# Mutational analysis of a minibinder against a Sphingobacterium TPM domain-containing protein

The starting design was a 65-residue minibinder with no confidently defined position on its target, a TPM domain-containing protein from Sphingobacterium. None of the binders was made or assayed, so all structures and binding effects are computed predictions.

Target sequence: MALNSEEQEKIVHAINVAENETSGEIRVVVENHCPDEVHDRATHYFSKLGMHKTTLKNGVLIYIALEDHKFSIIGDKGIHQRVESDFWNSTKDLMVAEFRVDRIVEGLVKGIEHAGKQLAKFFPREHDDINELPNDIVFGDR

Starting design: MKRVFALNQPGYAYFYFPGPGEELSEKNTKELIKLFEKYPEEFKKNNSKEEFEFLKKWYEEKKKQ

Structure prediction before any mutation:
């Protein structure tokens, strides 16, 4: 399963929209298959992409394995220290509703934009904020 | 069964979704069993009471198989 250029542009656009609302940094990793447990794989990419290097520790990784039907949302400790355990539930529910009917791009777009609104409550975008991480989609080798 | 099973932690979440009209795959089932055994208090703490009881019952049924 592959995302075409239009689909990729929709996802990147959603990231840009979300980051206009929050100082939090959002990245998306897409693979077809997850070779490990999903939490280990997502943590691997979080470290590999340097997402721990944000000033406020407010990086968010959305990882999805399209053909293995699993995904993860990982926030850094700046988020972990401020939120309740159910913080990602509403974002998850929006994403899963689309994923269950094989609308992967819509699920990612809705999830990304909702995550941005959730983050804005704790990490609002300031006028002079600098984007600390790239916004492009990362594709795994699998 | 069409429920997504989750391990939520503050700032972290891990979710499984079956394909359309399917139950979880055998691979995802084994992985979720392993995570539930590894993090039982996190599943209890981070899910609603209803979701946790469903997952716990699901887990017990899968262990009998």
């Amino acid at each position: 399963m592959a995302l075409n250029s239009e689909e990729q542009e929709k996802i990147v656009h959603a990231i840009n929209v979300a980051e206009n609302e929050t100082s939090g940094e959002i990245r998306v990793v897409v693979e077809n298959h997850c070779p490990d447990e999903v939490h280990d794989r997502a943590t691997h990419y979080f470290s590999k992409l340097g997402m721990h290097k944000t000033t406020l520790k407010n990086g968010v990784l959305i990882y999805i394995a399209l053909e293995d039907h699993k995904f993860s949302i990982i926030g850094d400790k700046g988020i972990h220290q401020r939120v309740e355990s159910d913080f990602w539930n509403s974002t998850k529910d929006l994403m899963v509703a689309e994923f269950r009917v094989d609308r992967i791009v819509e699920g990612l777009v809705k999830g990304i934009e909702h995550a941005g609104k959730q983050l804005a409550k704790f990490f609002p975008r300031e006028h002079d904020d600098i984007n600390e991480l790239p916004n492009d989609i990362v594709f795994g080798d699998r | 069964m069409k429920r997504v099973f989750a391990l939520n932690q503050p700032g972290y979440a891990y979710f499984y979704f079956p394909g359309p009209g399917e139950e979880l795959s055998e691979k995802n089932t084994k992985e979720l069993i392993k995570l539930f055994e590894k993090y039982p208090e996190e599943f209890k703490k981070n899910n609603s009471k209803e979701e946790f009881e469903f997952l716990k019952k699901w887990y017990e049924e899968k262990k009998k198989q």

Each mutant was built on the best design so far and compared with it. All mutations are in the binder, and the partners they contact are target residues.

## 1. Y12E/K34H

Y12 lay in the binder's second strand and K34 in its first helix, neither with assignable contacts. The mutant came out behind in the prediction. It too lacked a reliable pose, leaving no structural explanation, and the starting design was retained.

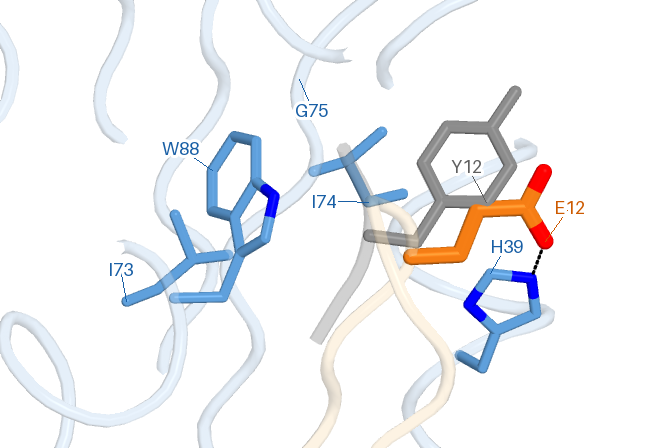
Y12E near target H39, I74 and W88, with the old side chain gray, the new one orange and target residues blue. These views use one predicted model apiece and draw its polar contacts as dashes; the text counts only contacts that most of the models share.

## 2. A13M/Y14V/F17W

All three positions lay in the second strand, still without defined partners. Predicted binding was greatly improved, and the mutant became the best design so far.

The strand now paired with a target strand, making backbone hydrogen bonds from M13 to I73 and from W17 to H69. M13 packed against target F71, I73, W88 and K92, V14 against V38, H39 and S72, and W17 against I64, H69, K70, F99 and I104. Methionine and tryptophan probably anchored the strand in hydrophobic sites, while valine suited its extended backbone. Their individual contributions were not separated.

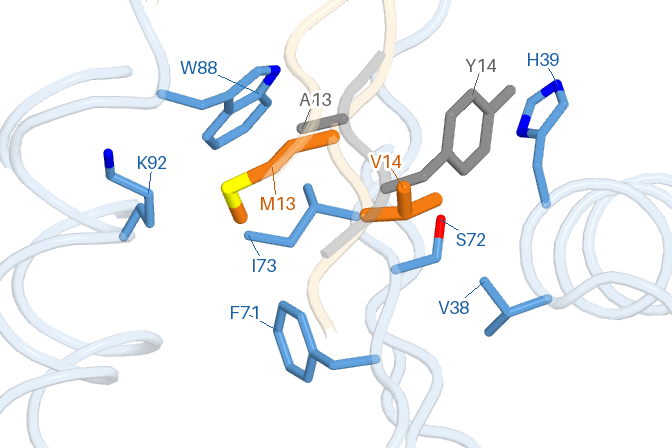
Y14V and A13M with target V38, H39, F71, I73 and W88.

## 3. V4I/Y12S/M13S

V4, in the first strand, touched target V96; Y12 lay against H39 and I74; and M13 occupied the site around F71. The predicted effect was strongly negative. I4 added contact with K92 and S12 hydrogen-bonded to H39, but S13 kept only W88 as a packing partner. A small polar side chain probably left this hydrophobic site underfilled.

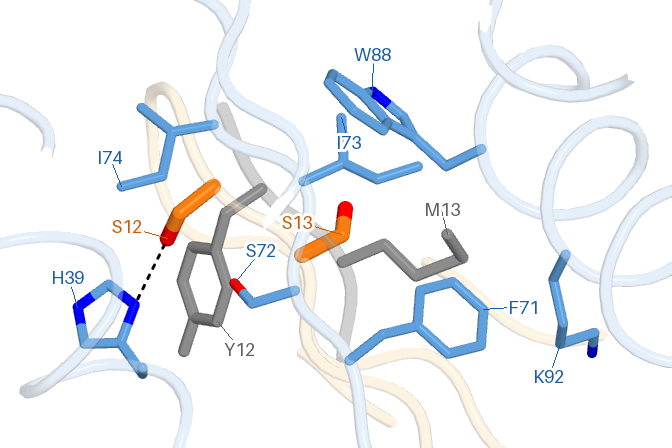
M13S and Y12S with target H39, F71, I73, I74 and W88.

## 4. K2G/N47S

Of these loop residues, K2 formed a salt bridge with target D102 and a backbone hydrogen bond to R100, while N47 had no stable partner. Predicted binding was essentially unchanged, and the mutant was not adopted. G2 only grazed R100 and S47 remained free, suggesting that the terminal salt bridge contributed little.

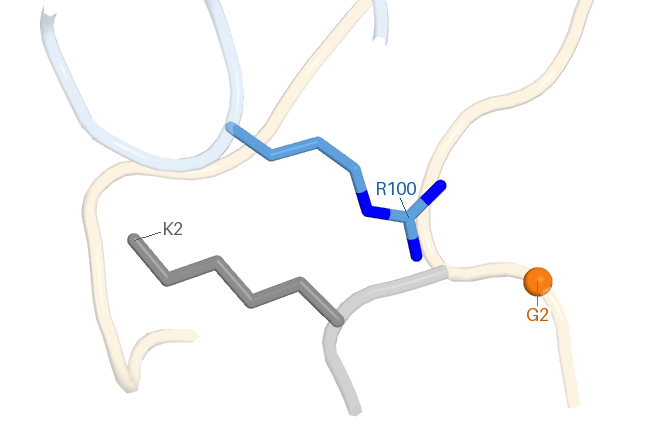
K2G near target R100, with the old binder overlaid on the new pose.

## 5. P10N/V14Y/F15E

Loop residue P10 brushed target H80, and V14 rested on V38, H39 and S72. F15 paired with the F71 backbone and packed against F71, K92 and F99. The mutant fell far behind in the prediction, losing its defined pose. A carboxylate among aromatic rings was a plausible cause, as was tyrosine's bulk at position 14.

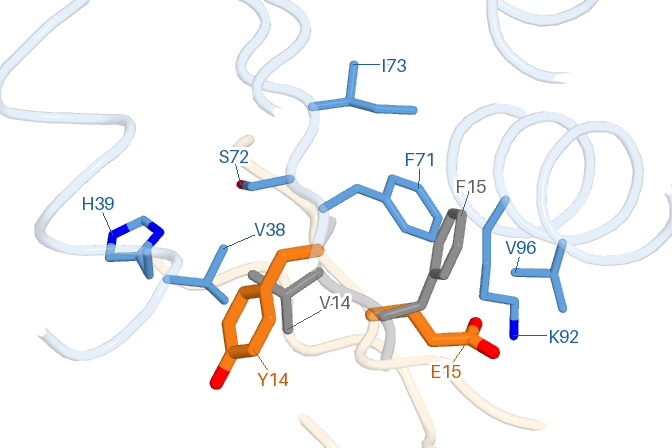
F15E and V14Y with target V38, H39, F71, K92 and V96.

## 6. V4P/P18W/L35S

V4 contacted target V96, P18 at the end of the second strand grazed H69, and L35 in the first helix had no lasting target contact. Predicted binding was sharply reduced, and no reliable pose remained. Proline may have disrupted the first strand, or serine may have weakened the binder's own packing.

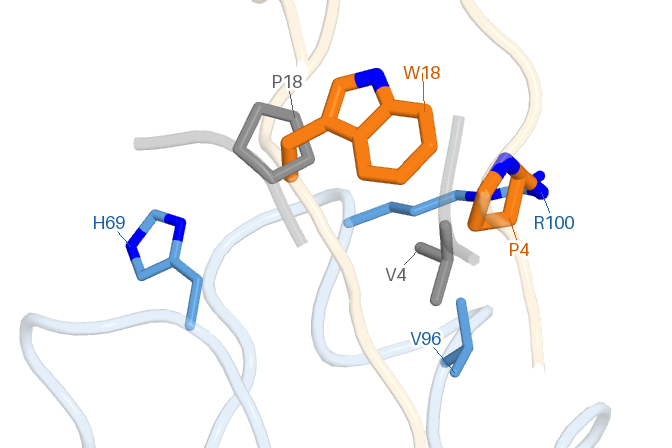
V4P and P18W with target H69, V96 and R100.

## 7. Y12I/W17P/G19E

Y12 packed against target H39 and I74, W17 occupied the site near I64 and F99, and loop residue G19 hydrogen-bonded to H69 through its backbone. The predicted effect was negative.

P17 scarcely reached H69, and E19 had no partner. The strand appeared to slip by one residue: I12 took over M13's pairing with target I73, and V14 paired with F71. Proline lacks both a large ring and a backbone NH, which may have released the original register.

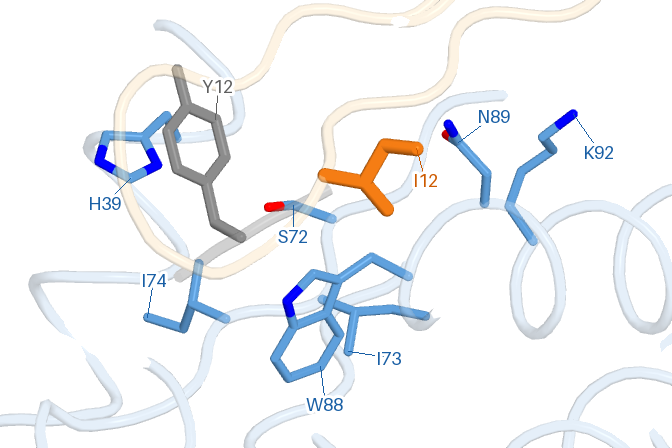
Y12I with target H39, I73, I74, W88 and K92.

## 8. Y12H/M13A/E51D

Y12 contacted target H39 and I74, M13 filled the site around F71, and E51 in the third helix lightly touched K92. This mutant came out behind in the prediction. H12 preserved tyrosine's contacts, and D51 made none consistently. A13 retained its backbone bonds but packed only against W88, again suggesting that a short side chain was insufficient.

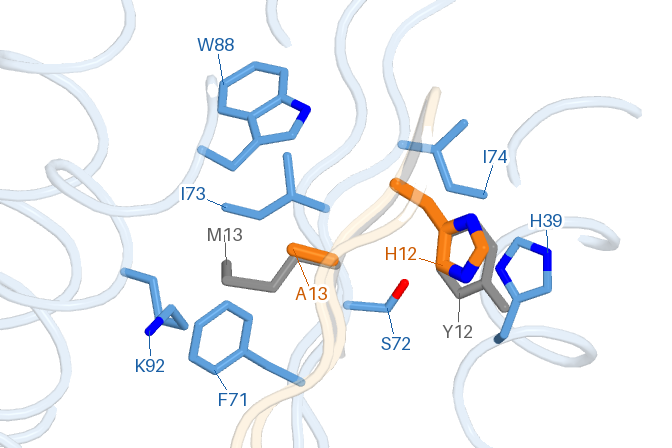
M13A and Y12H with target H39, F71, I73, I74 and W88.

## 9. Y12I/V14Y/G19E

Y12 and V14 flanked target H39, and the G19 backbone bonded to H69. Predicted binding was much reduced, and the binder could not be placed with confidence. Both mutants so far containing V14Y had lost their pose, hinting at limited room beside target V38 and H39, although neither isolated the mutation.

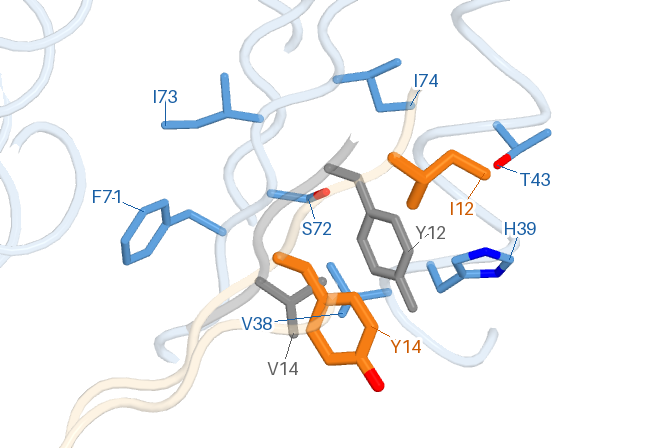
V14Y and Y12I with target V38, H39, S72 and I74.

## 10. K34R/E51D

Binder K34 had no persistent target contact, and E51 only brushed K92. The predicted effect was positive, and both mutations were carried forward.

R34 formed a salt bridge with target E37, and D51 formed one with R100. Binder K2 also gained a backbone pairing with R100, while G19 lost its bond to H69. Complementary charges around the strand probably helped, although D51 had made no such bridge in mutant 8.

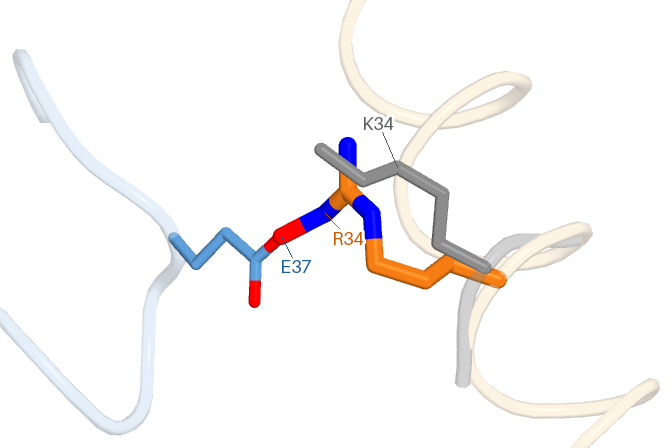
K34R with target E37.

## 11. Y16F/P20I/N28Q

Y16 packed against target V38 and K70, loop residue P20 grazed H69, and N28 in the first helix hydrogen-bonded to the D68 and H69 backbone. Predicted binding was reduced. F16 kept both partners, I20 had none, and Q28 lost the H69 bond while touching K70. Binder F15 also lost packing against K92 and V96. These scattered changes identified no single cause.

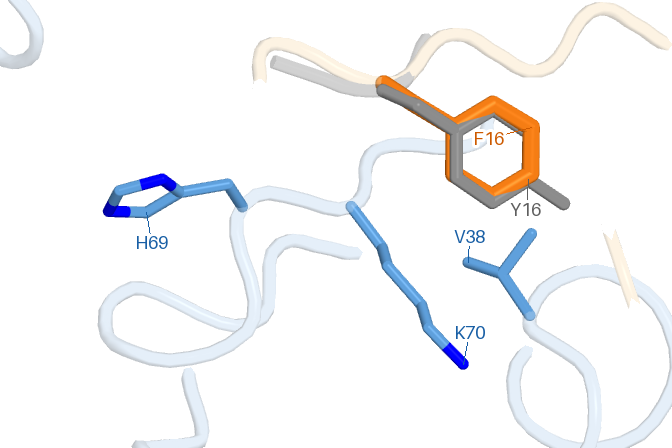
Y16F with target V38, H69 and K70.

## 12. N8G/Y12W/E31Y

N8 in the first strand hydrogen-bonded to target N89, and Y12 lay against H39 and I74. E31 in the first helix bonded to the V38 backbone and formed a salt bridge with K70. The prediction put this mutant far behind, with no dependable pose. Removing two polar anchors while enlarging residue 12 may have been too disruptive.

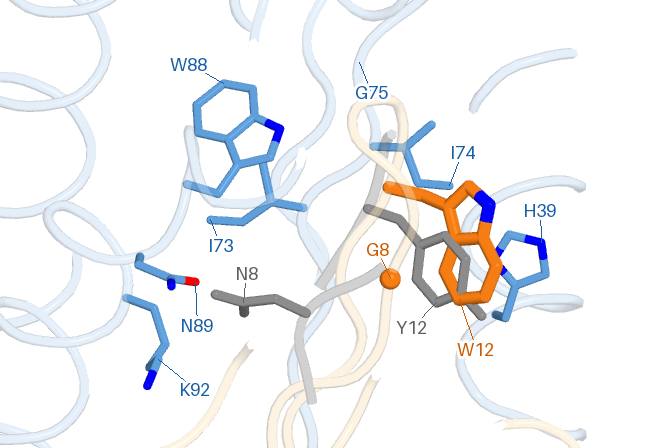
Y12W and N8G with target H39, I74, W88 and N89.

## 13. V4I/P18K/L55F

V4 packed against target V96, F99 and R100, P18 barely reached H69, and L55 in the third helix had no stable partner. The mutant came out ahead in the prediction and became the best design so far.

I4 contacted V96 and R100, while K18 and F55 made no steady target contact. Binder N28 exchanged its bond to H69 for one to K70. The contacts did not explain the gain, which may have arisen within the binder's fold.

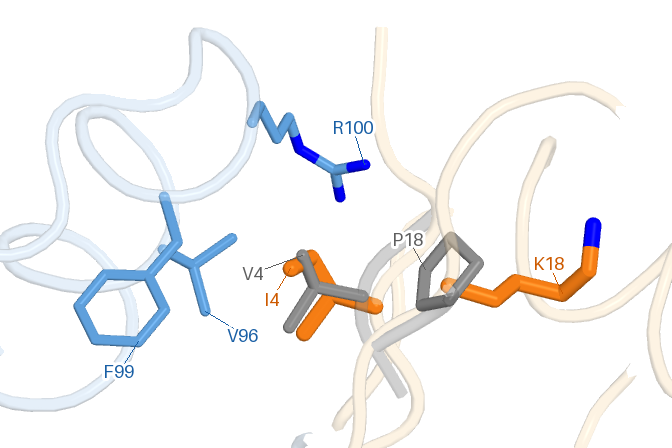
V4I and P18K with target V96, F99 and R100.

## 14. K2M/Y12I/N47T

K2 bonded to target R100 and formed a salt bridge with D102, Y12 contacted H39 and I74, and N47 grazed K92. The predicted effect was strongly negative. M2 kept the backbone bonds but lost the salt bridge, I12 kept both partners, and T47 had none. Because K2G had lost that bridge without evident cost, the missing aromatic ring at position 12 was a possible cause, though the contacts did not show this.

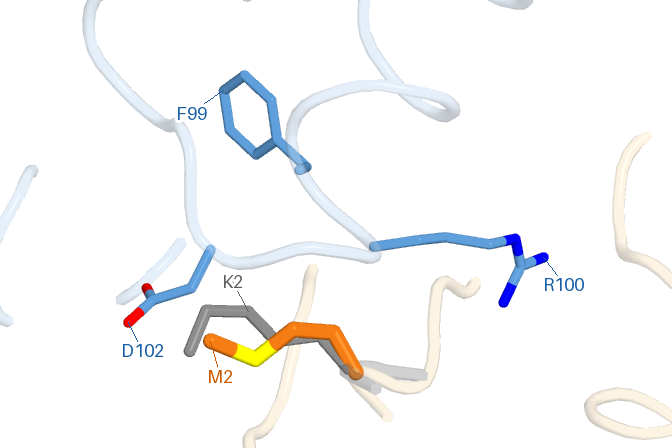
K2M with target F99, R100 and D102.

## 15. G11V/M13L/E31D

Loop residue G11 paired with the backbone of target G75, M13 sat among F71, I73, W88, T91 and K92, and E31 engaged E37, V38 and K70. Predicted binding fell sharply, and the pose became undefined. Valine may have strained the turn, branched leucine may have fitted poorly, or aspartate may have been too short.

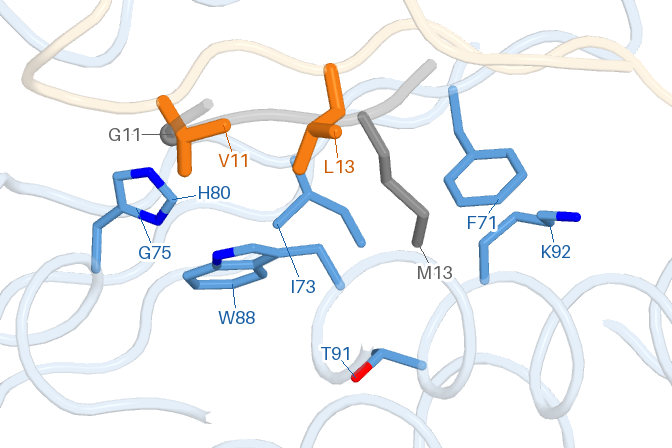
M13L and G11V with target F71, I73, G75 and W88.

## 16. M1Y/Y16A

M1 rested on target R100, and Y16 on V38 and K70. The mutant came out well behind in the prediction. Y1 maintained the R100 contact, but A16 only brushed H69 and K70, and binder E31 lay close to the like-charged target E37. Loss of the ring covering V38 was the likeliest explanation.

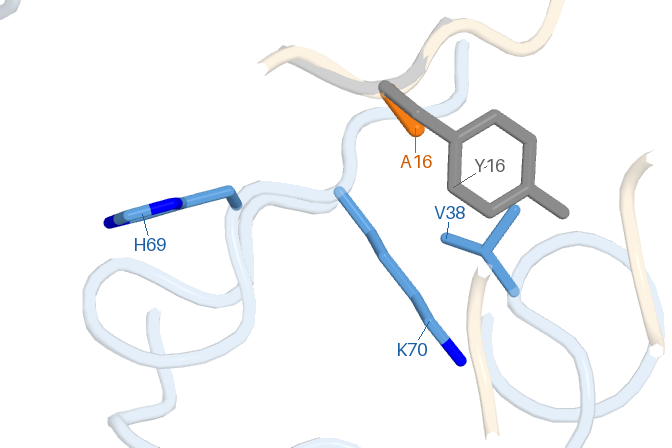
Y16A with target V38, H69 and K70.

## 17. N8K/E22F

N8 packed against target W88 and hydrogen-bonded to N89, while loop residue E22 lightly touched H69. Predicted binding was greatly reduced. F22 packed against H69 and K8 still touched W88, but the N89 bond disappeared, and binder F15 lost contact with M95 and F99. Lysine probably could not reproduce asparagine's short-range bond and may have been repelled by target K92.

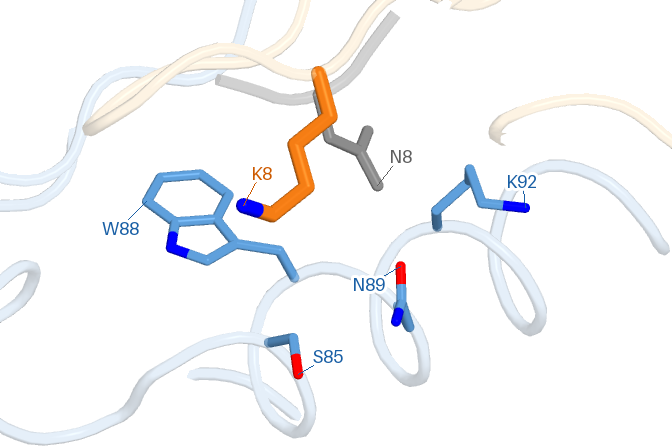
N8K with target S85, W88, N89 and K92.

## 18. N8L/Y12I/V14Y

N8 engaged target W88 and N89, Y12 contacted H39 and I74, and V14 contacted V38 and H39. The predicted effect was large and negative. I12 and Y14 kept their partners, and Y14 added a hydrogen bond to H39, so tyrosine could be accommodated in this pose. L8 lost both partners, however, and binder K2 and I4 lost contacts with R100. The first strand may have loosened without its polar anchor.

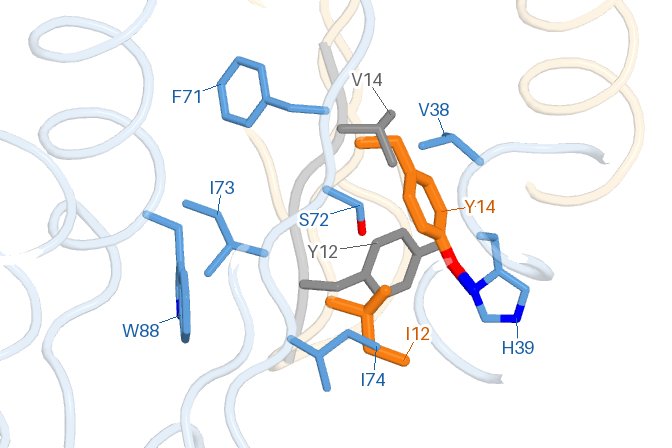
V14Y and Y12I with target V38, H39, S72 and I74.

## 19. Q9Y/M13N/D51Y

Q9 in the first strand grazed target W88, M13 filled the adjacent hydrophobic site, and D51 formed a salt bridge with R100. The mutant fell far behind in the prediction.

The pose shifted, with Y9 only brushing S85 and Y51 lacking a partner. N13 retained just a backbone bond to S72. A polar amide in the hydrophobic site and the lost salt bridge probably both contributed.

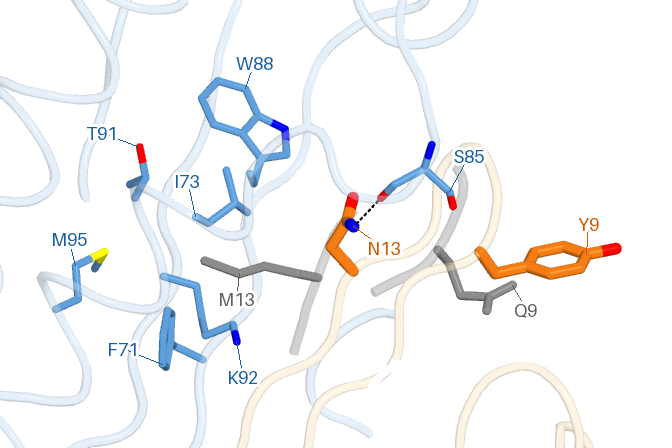
M13N and Q9Y with target F71, I73, S85 and W88.

## Final design and target preferences

Mutant 13 was the best design overall, carrying V4I/A13M/Y14V/F17W/P18K/K34R/E51D/L55F. It had a confidently modelled interface and came out far ahead of the starting design in the prediction.

Final sequence: MKRIFALNQPGYMVFYWKGPGEELSEKNTKELIRLFEKYPEEFKKNNSKEDFEFFKKWYEEKKKQ

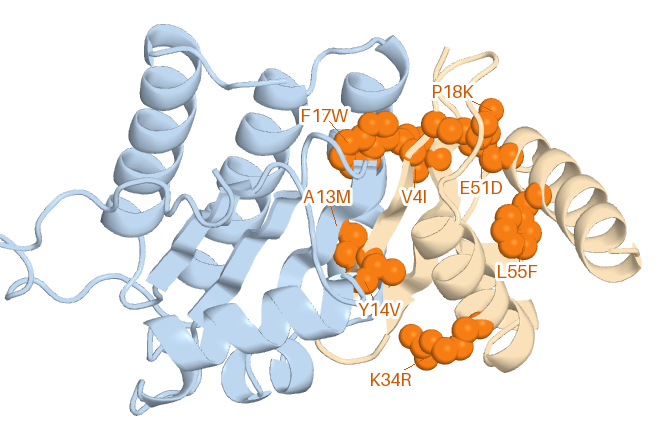
The final complex, with the target pale blue, the binder pale orange and side chains differing from the start as orange spheres.

The predictions favored a binder strand paired with target residues H69 to G75, with glycine at binder position 11. On one face, they favored a long, unbranched hydrophobic side chain at 13 (methionine against target F71, I73 and W88) and aromatics at 15 and 17 (against F71, M95, F99 and I64). On the other, they favored tyrosines at 12 and 16 and a compact valine at 14, covering target V38, H39, K70 and I74.

Around this core, the preferred designs placed a branched hydrophobic residue at 4 against target V96, and asparagine at 8 against N89. Binder E31, R34 and D51 complemented target K70, E37 and R100, respectively.

The predictions disfavored small or polar residues at 13, charge at 15, alanine at 16, tyrosine at 14, proline at 4 or 17, and replacement of N8 or Y12. Because every mutant combined mutations, these position-specific preferences remain inferences.